# Editing a helical minibinder against a putative quinol monooxygenase

A helix-borne glutamate, its charge set beside a run of hydrophobic side chains, marks this site on a putative quinol monooxygenase from Actinomycetes. An 89-residue minibinder against it was changed one edit at a time. The structures were all predicted, and every outcome was inferred from them rather than measured.

Target sequence: MILITKFHARSNEAAAELRRRLLTTAASVPAETGNLGYEVCELEGRPEILYVVESWQTAVDAAGHVRRMEESGAIAGVLPLLAEPLSTTTLDTIPGERSS

Starting binder: MNKKEKLSEEEKERLRKFIQLLQMFHRNFMRQIDEMVDRIEEEIKELGPDEDEKKKKRLEKIVEIMMQFAIRMRFAFFNFIVELLLMLQ

A model of the two together, with the target as the first chain:
């Protein structure tokens, strides 16, 4: 399971703080159950726009990460820095598997 | 936003209290979802390898659906909060 999240910072100062917070998270995420990758990126030419690309072994593992980020207050620290709501894309690898 | 669309200080205070209430309901709702998933996962664990494989697959699918829903619900809530926070500025 892959999550791609766009973070649009409201100012250059907010972008610097957002980058710091996201890199702090990125340092700890590889130790989390089921993490396969966590990349903090900035949009070329637009450093106030950041993307996080996450890879998780299962939806359970990804959901656990999002829950922990919320419960720790990491999400609460990020939301006031934003110029607009988050944009999140969820992707399955090809071939996608479905239980039926 | 222009000055005509800005909230008064009284309106901002009411909005802050509303955000706190929403956060409380959201946390409780998400906790209930997590607890229901935990119970299903315990049932899956109690099924032996010789148990009904179709039942195990159905329960695993339900858990997957619920966890994908939980992710979407959290992000929808975060975005709702961002929209409200923008009103406070």
């Amino acid at each position: 399971m892959i999550l791609i999240t766009k973070f649009h910072a409201r100012s250059n100062e907010a972008a610097a703080e957002l980058r710091r917070r996201l890199l702090t998270t990125a340092a700890s995420v590889p130790a989390e159950t089921g993490n396969l990758g966590y990349e903090v990126c900035e949009l070329e030419g637009r450093p106030e726009i950041l993307y996080v690309v996450e890879s998780w072994q299962t939806a359970v593992d990804a959901a656990g990460h999002v829950r922990r980020m919320e419960e720790s207050g990491a999400i609460a620290g990020v939301l006031p820095l934003l110029a607009e709501p988050l944009s999140t894309t969820t992707l399955d690898t090809i071939p996608g598997e479905r239980s039926s | 936003m222009n000055k005509k669309e800005k909230l008064s200080e009284e309106e901002k205070e009411r909005l802050r209290k509303f955000i706190q209430l929403l956060q409380m309901f959201h946390r409780n709702f998400m906790r209930q979802i997590d607890e229901m998933v935990d119970r299903i996962e315990e049932e899956i664990k109690e099924l032996g390898p010789d148990e009904d494989e179709k039942k195990k697959k159905r329960l695993e699918k339900i858990v997957e659906i619920m966890m994908q829903f939980a992710i979407r619900m959290r992000f929808a809530f975060f975005n709702f909060i961002v929209e409200l926070l923008l009103m406070l500025q």

That glutamate, the target's E70, formed a salt bridge with binder R74 and a hydrogen bond with binder H26. The binder's second helix supplied most of the interface, reaching from the target's A59 and V60 to its L79 and P85. Each mutant was compared with the parent, meaning the best design at that point.

## 1. V82K

Binder V82, in the second helix, nestled among the target's L79, L82, E84 and P85. With lysine there, predicted affinity was lower, and the parent was kept.

The lysine still reached target L79 and L82 but brought its positive charge near R10, while binder I81, E83 and L85 lost contacts. Charge repulsion and disturbed packing probably both contributed.

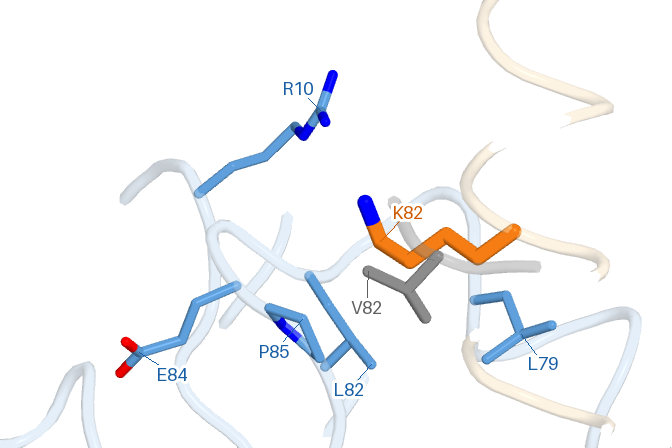
V82K is shown with the old side chain in gray, the new one in orange, and target R10, L79, L82, E84 and P85 in blue. The close-ups each come from a single predicted structure, whose polar contacts are dashed; a bond that most other predictions lack is treated as absent in the text.

## 2. Q89D

The binder's last residue, Q89, lay against target R10 and hydrogen-bonded to it. Aspartate was predicted to be neutral and was not adopted.

It formed a salt bridge with R10. Trading one polar interaction for another may be worth little at a chain end, which is often mobile.

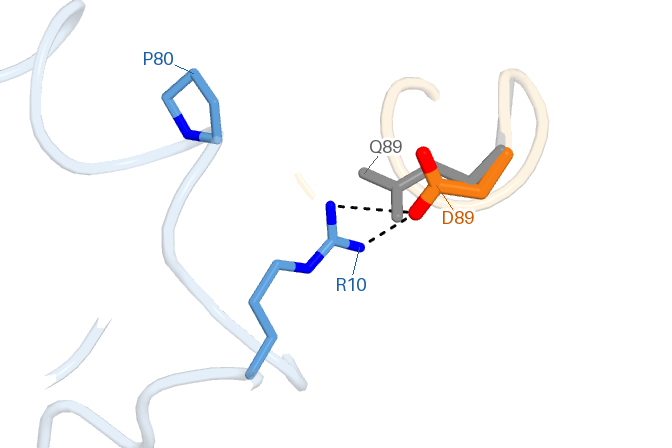
Q89D is shown with target R10 and P80.

## 3. K61Y

Binder K61, earlier in the second helix, had no consistent contact with the target. Tyrosine left predicted affinity about the same, so lysine stayed. The ring found no steady partner either, which likely explains the indifference.

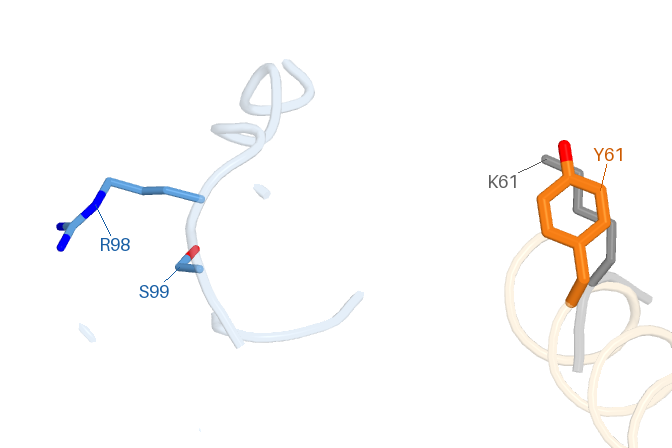
K61Y appears with target R98 and S99.

## 4. E83F

Binder E83 rested against P85 in a target loop. The phenylalanine mutant was predicted to bind about as well as the parent and was set aside.

The ring made no lasting target contact, suggesting that the glutamate's contact with the proline had contributed little.

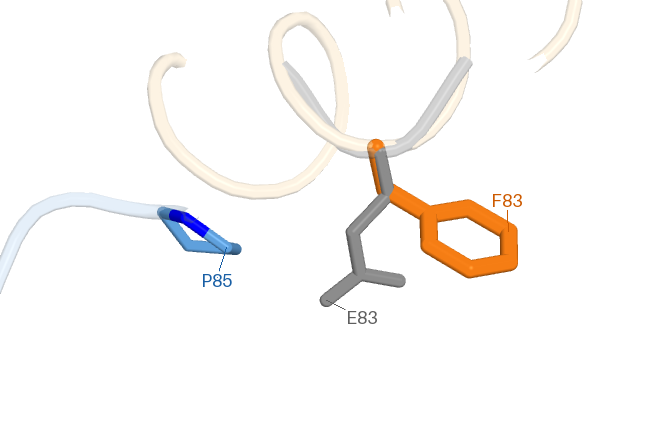
E83F is drawn with target P85.

## 5. F78Q

Binder F78 spread across the target's V66, E70, I75, L79 and L86. Replacing it with glutamine was predicted to be neutral, and the parent stood.

Glutamine touched only E70 and I75, but it hydrogen-bonded to E70. Other contacts shifted too: binder Q68 gained a hydrogen bond to target D92, while binder I71, I81 and V82 lost some packing. New polar interactions may have offset the hydrophobic losses.

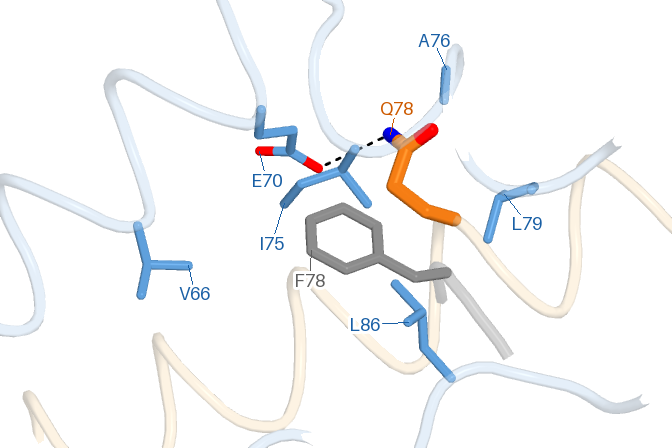
F78Q is shown among target V66, E70, I75, L79 and L86.

## 6. N79A

Binder N79 sat against target P85 and L86 and hydrogen-bonded to the L86 backbone. The alanine mutant was predicted to bind more tightly and became the parent.

Alanine only grazed those residues and gave up the hydrogen bond, so the contacts do not explain the gain. Its stronger preference for helices may have helped, as may the lower cost of stripping water from a nonpolar side chain.

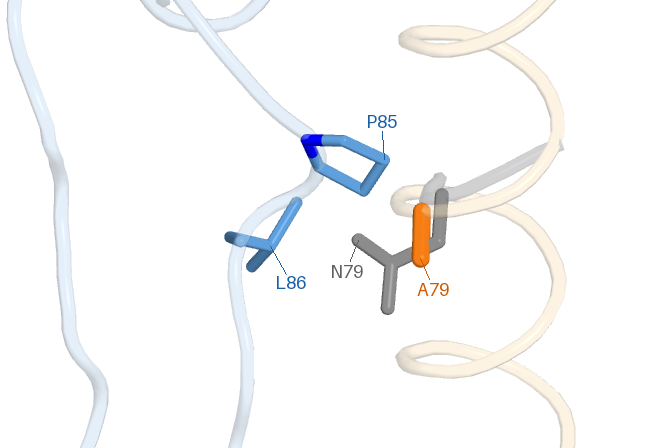
N79A appears beside target P85 and L86.

## 7. M67K

Binder M67 covered A59, V60 and A63 on a target helix. Lysine was predicted to destabilize the complex severely and was discarded.

It kept V60 and A63 but lost A59. Target R67 gained a salt bridge with binder D34, yet also lay close to the like-charged binder R74. The likeliest cost was placing a charge against a nonpolar patch with nothing to pair with it.

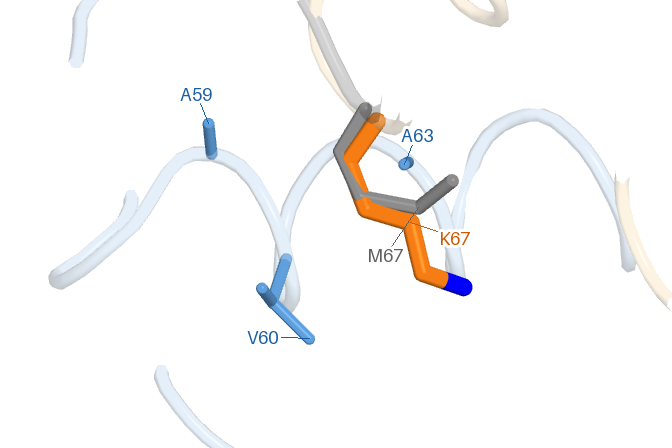
M67K is shown with target A59, V60 and A63.

## 8. F78Y

This edit added a hydroxyl to binder F78, the ring lying on target V66, E70, I75, L79 and L86. Predicted affinity hardly moved, and phenylalanine remained.

Tyrosine hydrogen-bonded to E70 and retained the other contacts except V66. As with glutamine, a polar gain may have balanced a packing loss.

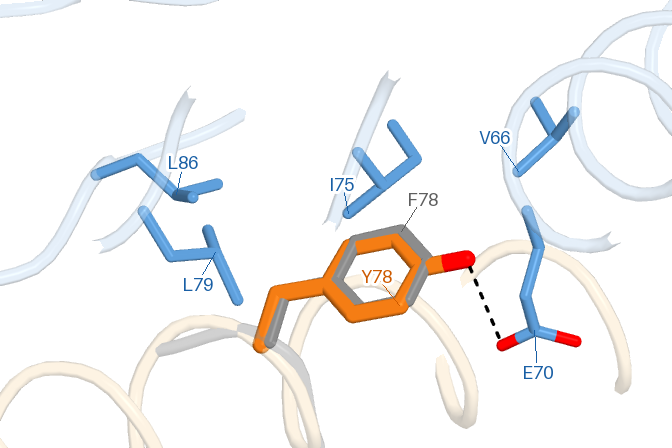
F78Y is drawn among target V66, E70, I75, L79 and L86.

## 9. R74N

Binder R74 stretched along target V66 and R67 and made the salt bridge to E70. With asparagine, the modelled interface deteriorated sharply, so arginine was retained.

Only the V66 contact survived at this position. Asparagine is short and uncharged, and the penalty probably reflected losing both the ion pair and the packing of a long side chain.

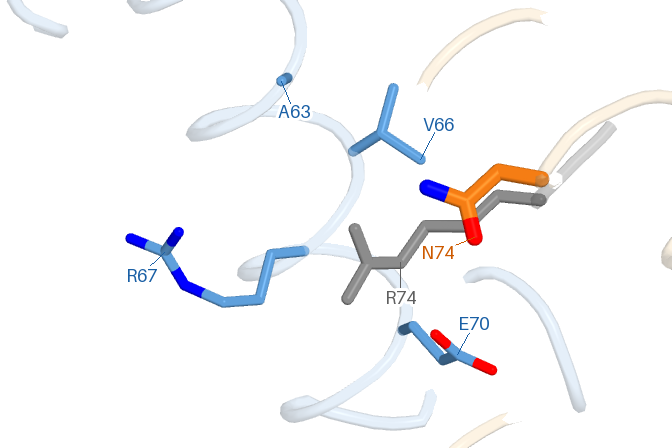
R74N is shown with target A63, V66, R67 and E70.

## 10. A79Y

The parent's A79 only brushed target P85 and L86. The tyrosine mutant was predicted to bind more weakly and was dropped.

Tyrosine leaned on P85, and binder L86 gained a contact with target E84, so added contact did not mean a better prediction. Alanine had now outranked both asparagine and tyrosine, which suggests that a small, helix-favoring residue suited this spot.

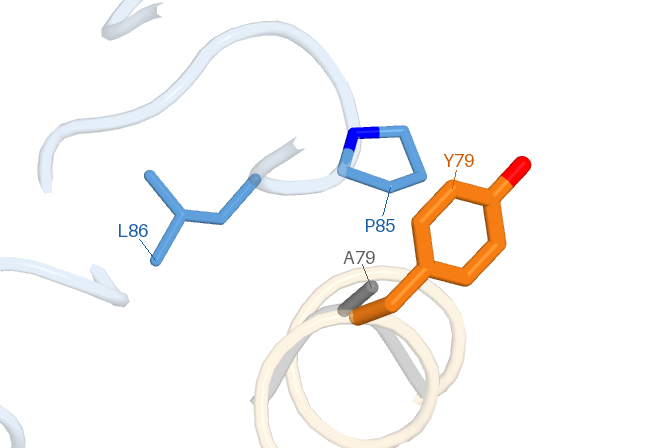
A79Y appears beside target P85 and L86.

## 11. E64L

Binder E64, at the edge of the interface, made only glancing contact with target A59. Leucine was predicted to be deleterious and was not kept.

It sat more firmly against A59, which does not account for the decline. Perhaps this rim position was exposed enough to prefer a charged side chain.

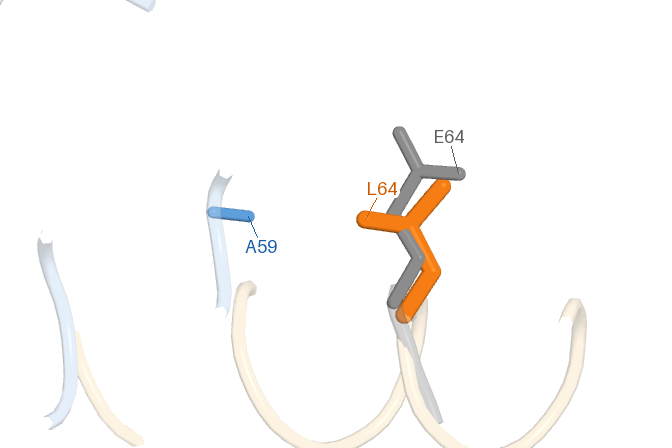
E64L is drawn with target A59.

## 12. E83Q

This edit removed the charge from binder E83, the neighbor of target P85. The modelled interface was essentially unchanged, and the parent carried on.

Glutamine preserved the proline contact. Together with the phenylalanine result, this implied that the charge here mattered little.

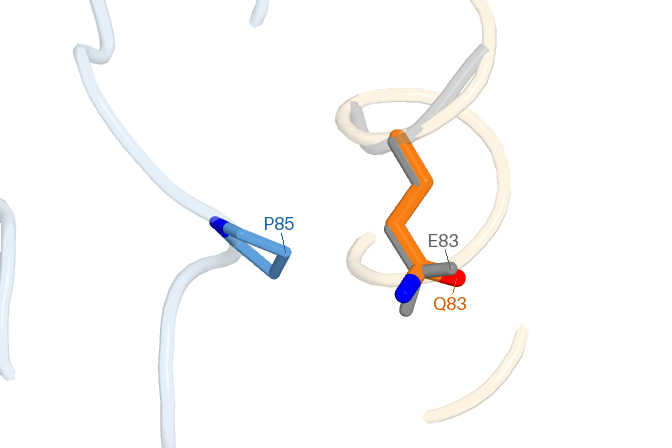
E83Q is shown beside target P85.

## 13. E41R

Binder E41, in the first helix, just skimmed target V60. Reversing its charge was predicted to be neutral, so glutamate stayed. Arginine touched V60 just as lightly, and neither residue had a charged target partner, which probably made the sign unimportant.

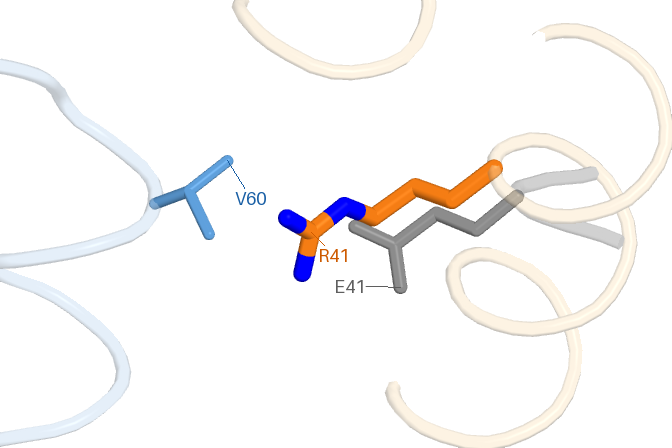
E41R appears with target V60.

## 14. V82A

In this parent, binder V82 contacted target L79, L82 and P85. Trimming it to alanine was predicted to destabilize the complex, and valine was kept.

Alanine no longer reached target L82. Binder F75 also lost target L86, and binder F78 lost target L79. Since lysine had fared poorly as well, the position seemed to need a nonpolar side chain large enough to fill it.

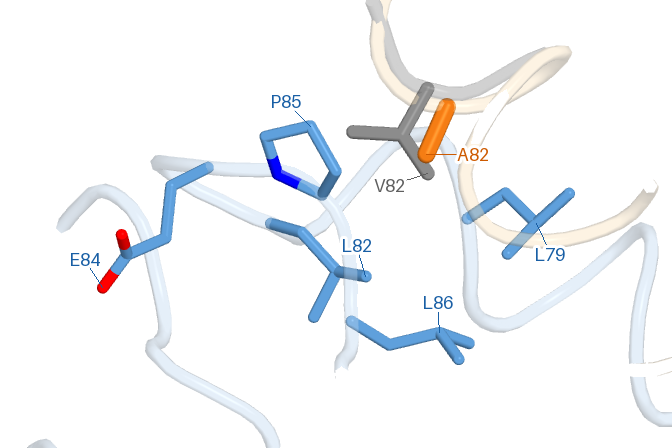
V82A is shown among target L79, L82, E84, P85 and L86.

## 15. M67A

Binder M67, still lying over target A59, V60 and A63, was shortened to alanine. Predicted affinity was higher, and this mutant, which also carried N79A, became the parent.

Alanine held on to A59 and V60, and the binder's first helix became more involved: D34 met target R67, D38 formed a salt bridge with it, and E41 settled against target V60. A smaller side chain may have let that helix approach, without the charge that lysine had brought to the patch.

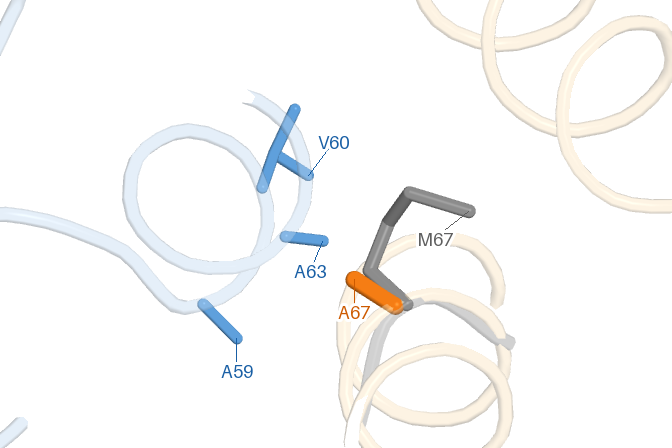
M67A is drawn with target A59, V60 and A63.

## 16. Q68A

Binder Q68 lay against M1, at the start of a target strand. Alanine was predicted to bind about equally well and was not carried forward.

It made only faint contact with target M1 and A59, so the glutamine's packing had probably added little.

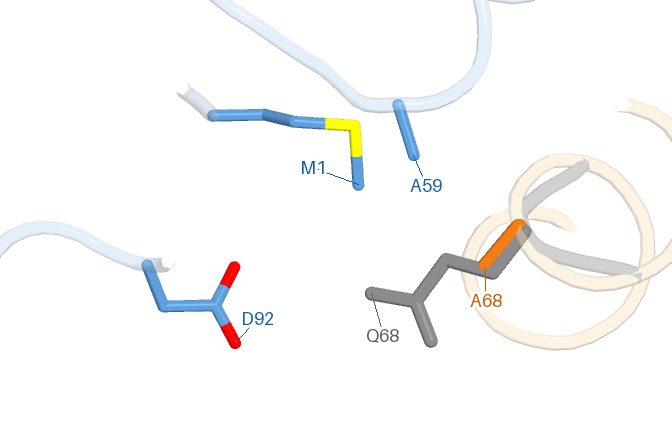
Q68A appears with target M1, A59 and D92.

## 17. F75M

Binder F75 bridged the target's V66, L86 and T88. Methionine was predicted to be neutral, leaving the parent in place.

It retained V66 and T88 but lost L86. A flexible hydrophobic chain apparently covered enough of this surface to stand in for the ring.

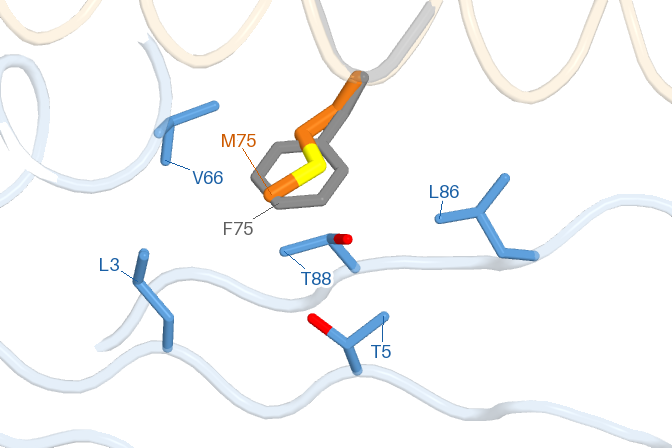
F75M is shown among target L3, T5, V66, L86 and T88.

## What this target wants from a binder

The best design overall was N79A+M67A, predicted to bind more tightly than the starting binder and with a confidently modelled interface.

Final binder: MNKKEKLSEEEKERLRKFIQLLQMFHRNFMRQIDEMVDRIEEEIKELGPDEDEKKKKRLEKIVEIMAQFAIRMRFAFFAFIVELLLMLQ

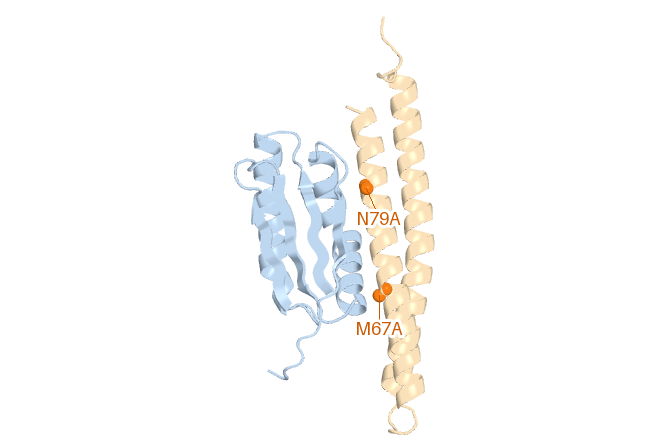
The final complex is shown with the target in pale blue, the binder in pale orange and the side chains of N79A+M67A as orange spheres.

The predictions favored two anchors on the binder's second helix: arginine at 74, pairing with target E70, and a compact hydrophobic residue such as valine at 82, against target L79, L82 and P85. They preferred alanine at binder 67, facing the target's A59 and V60, and at binder 79, beside its P85 loop.

Binder 75 and 78 covered hydrophobic surface with some latitude: 75 accepted methionine, and 78 accepted residues that hydrogen-bonded to target E70. Binder 41, 61, 68, 83 and 89 tolerated the edits tried, while other contacting residues, including H26 and I71, went untested.

The changes to avoid, by these predictions, were lysine at binder 67 or 82, shrinking either anchor, a bulky ring at 79 and leucine at 64.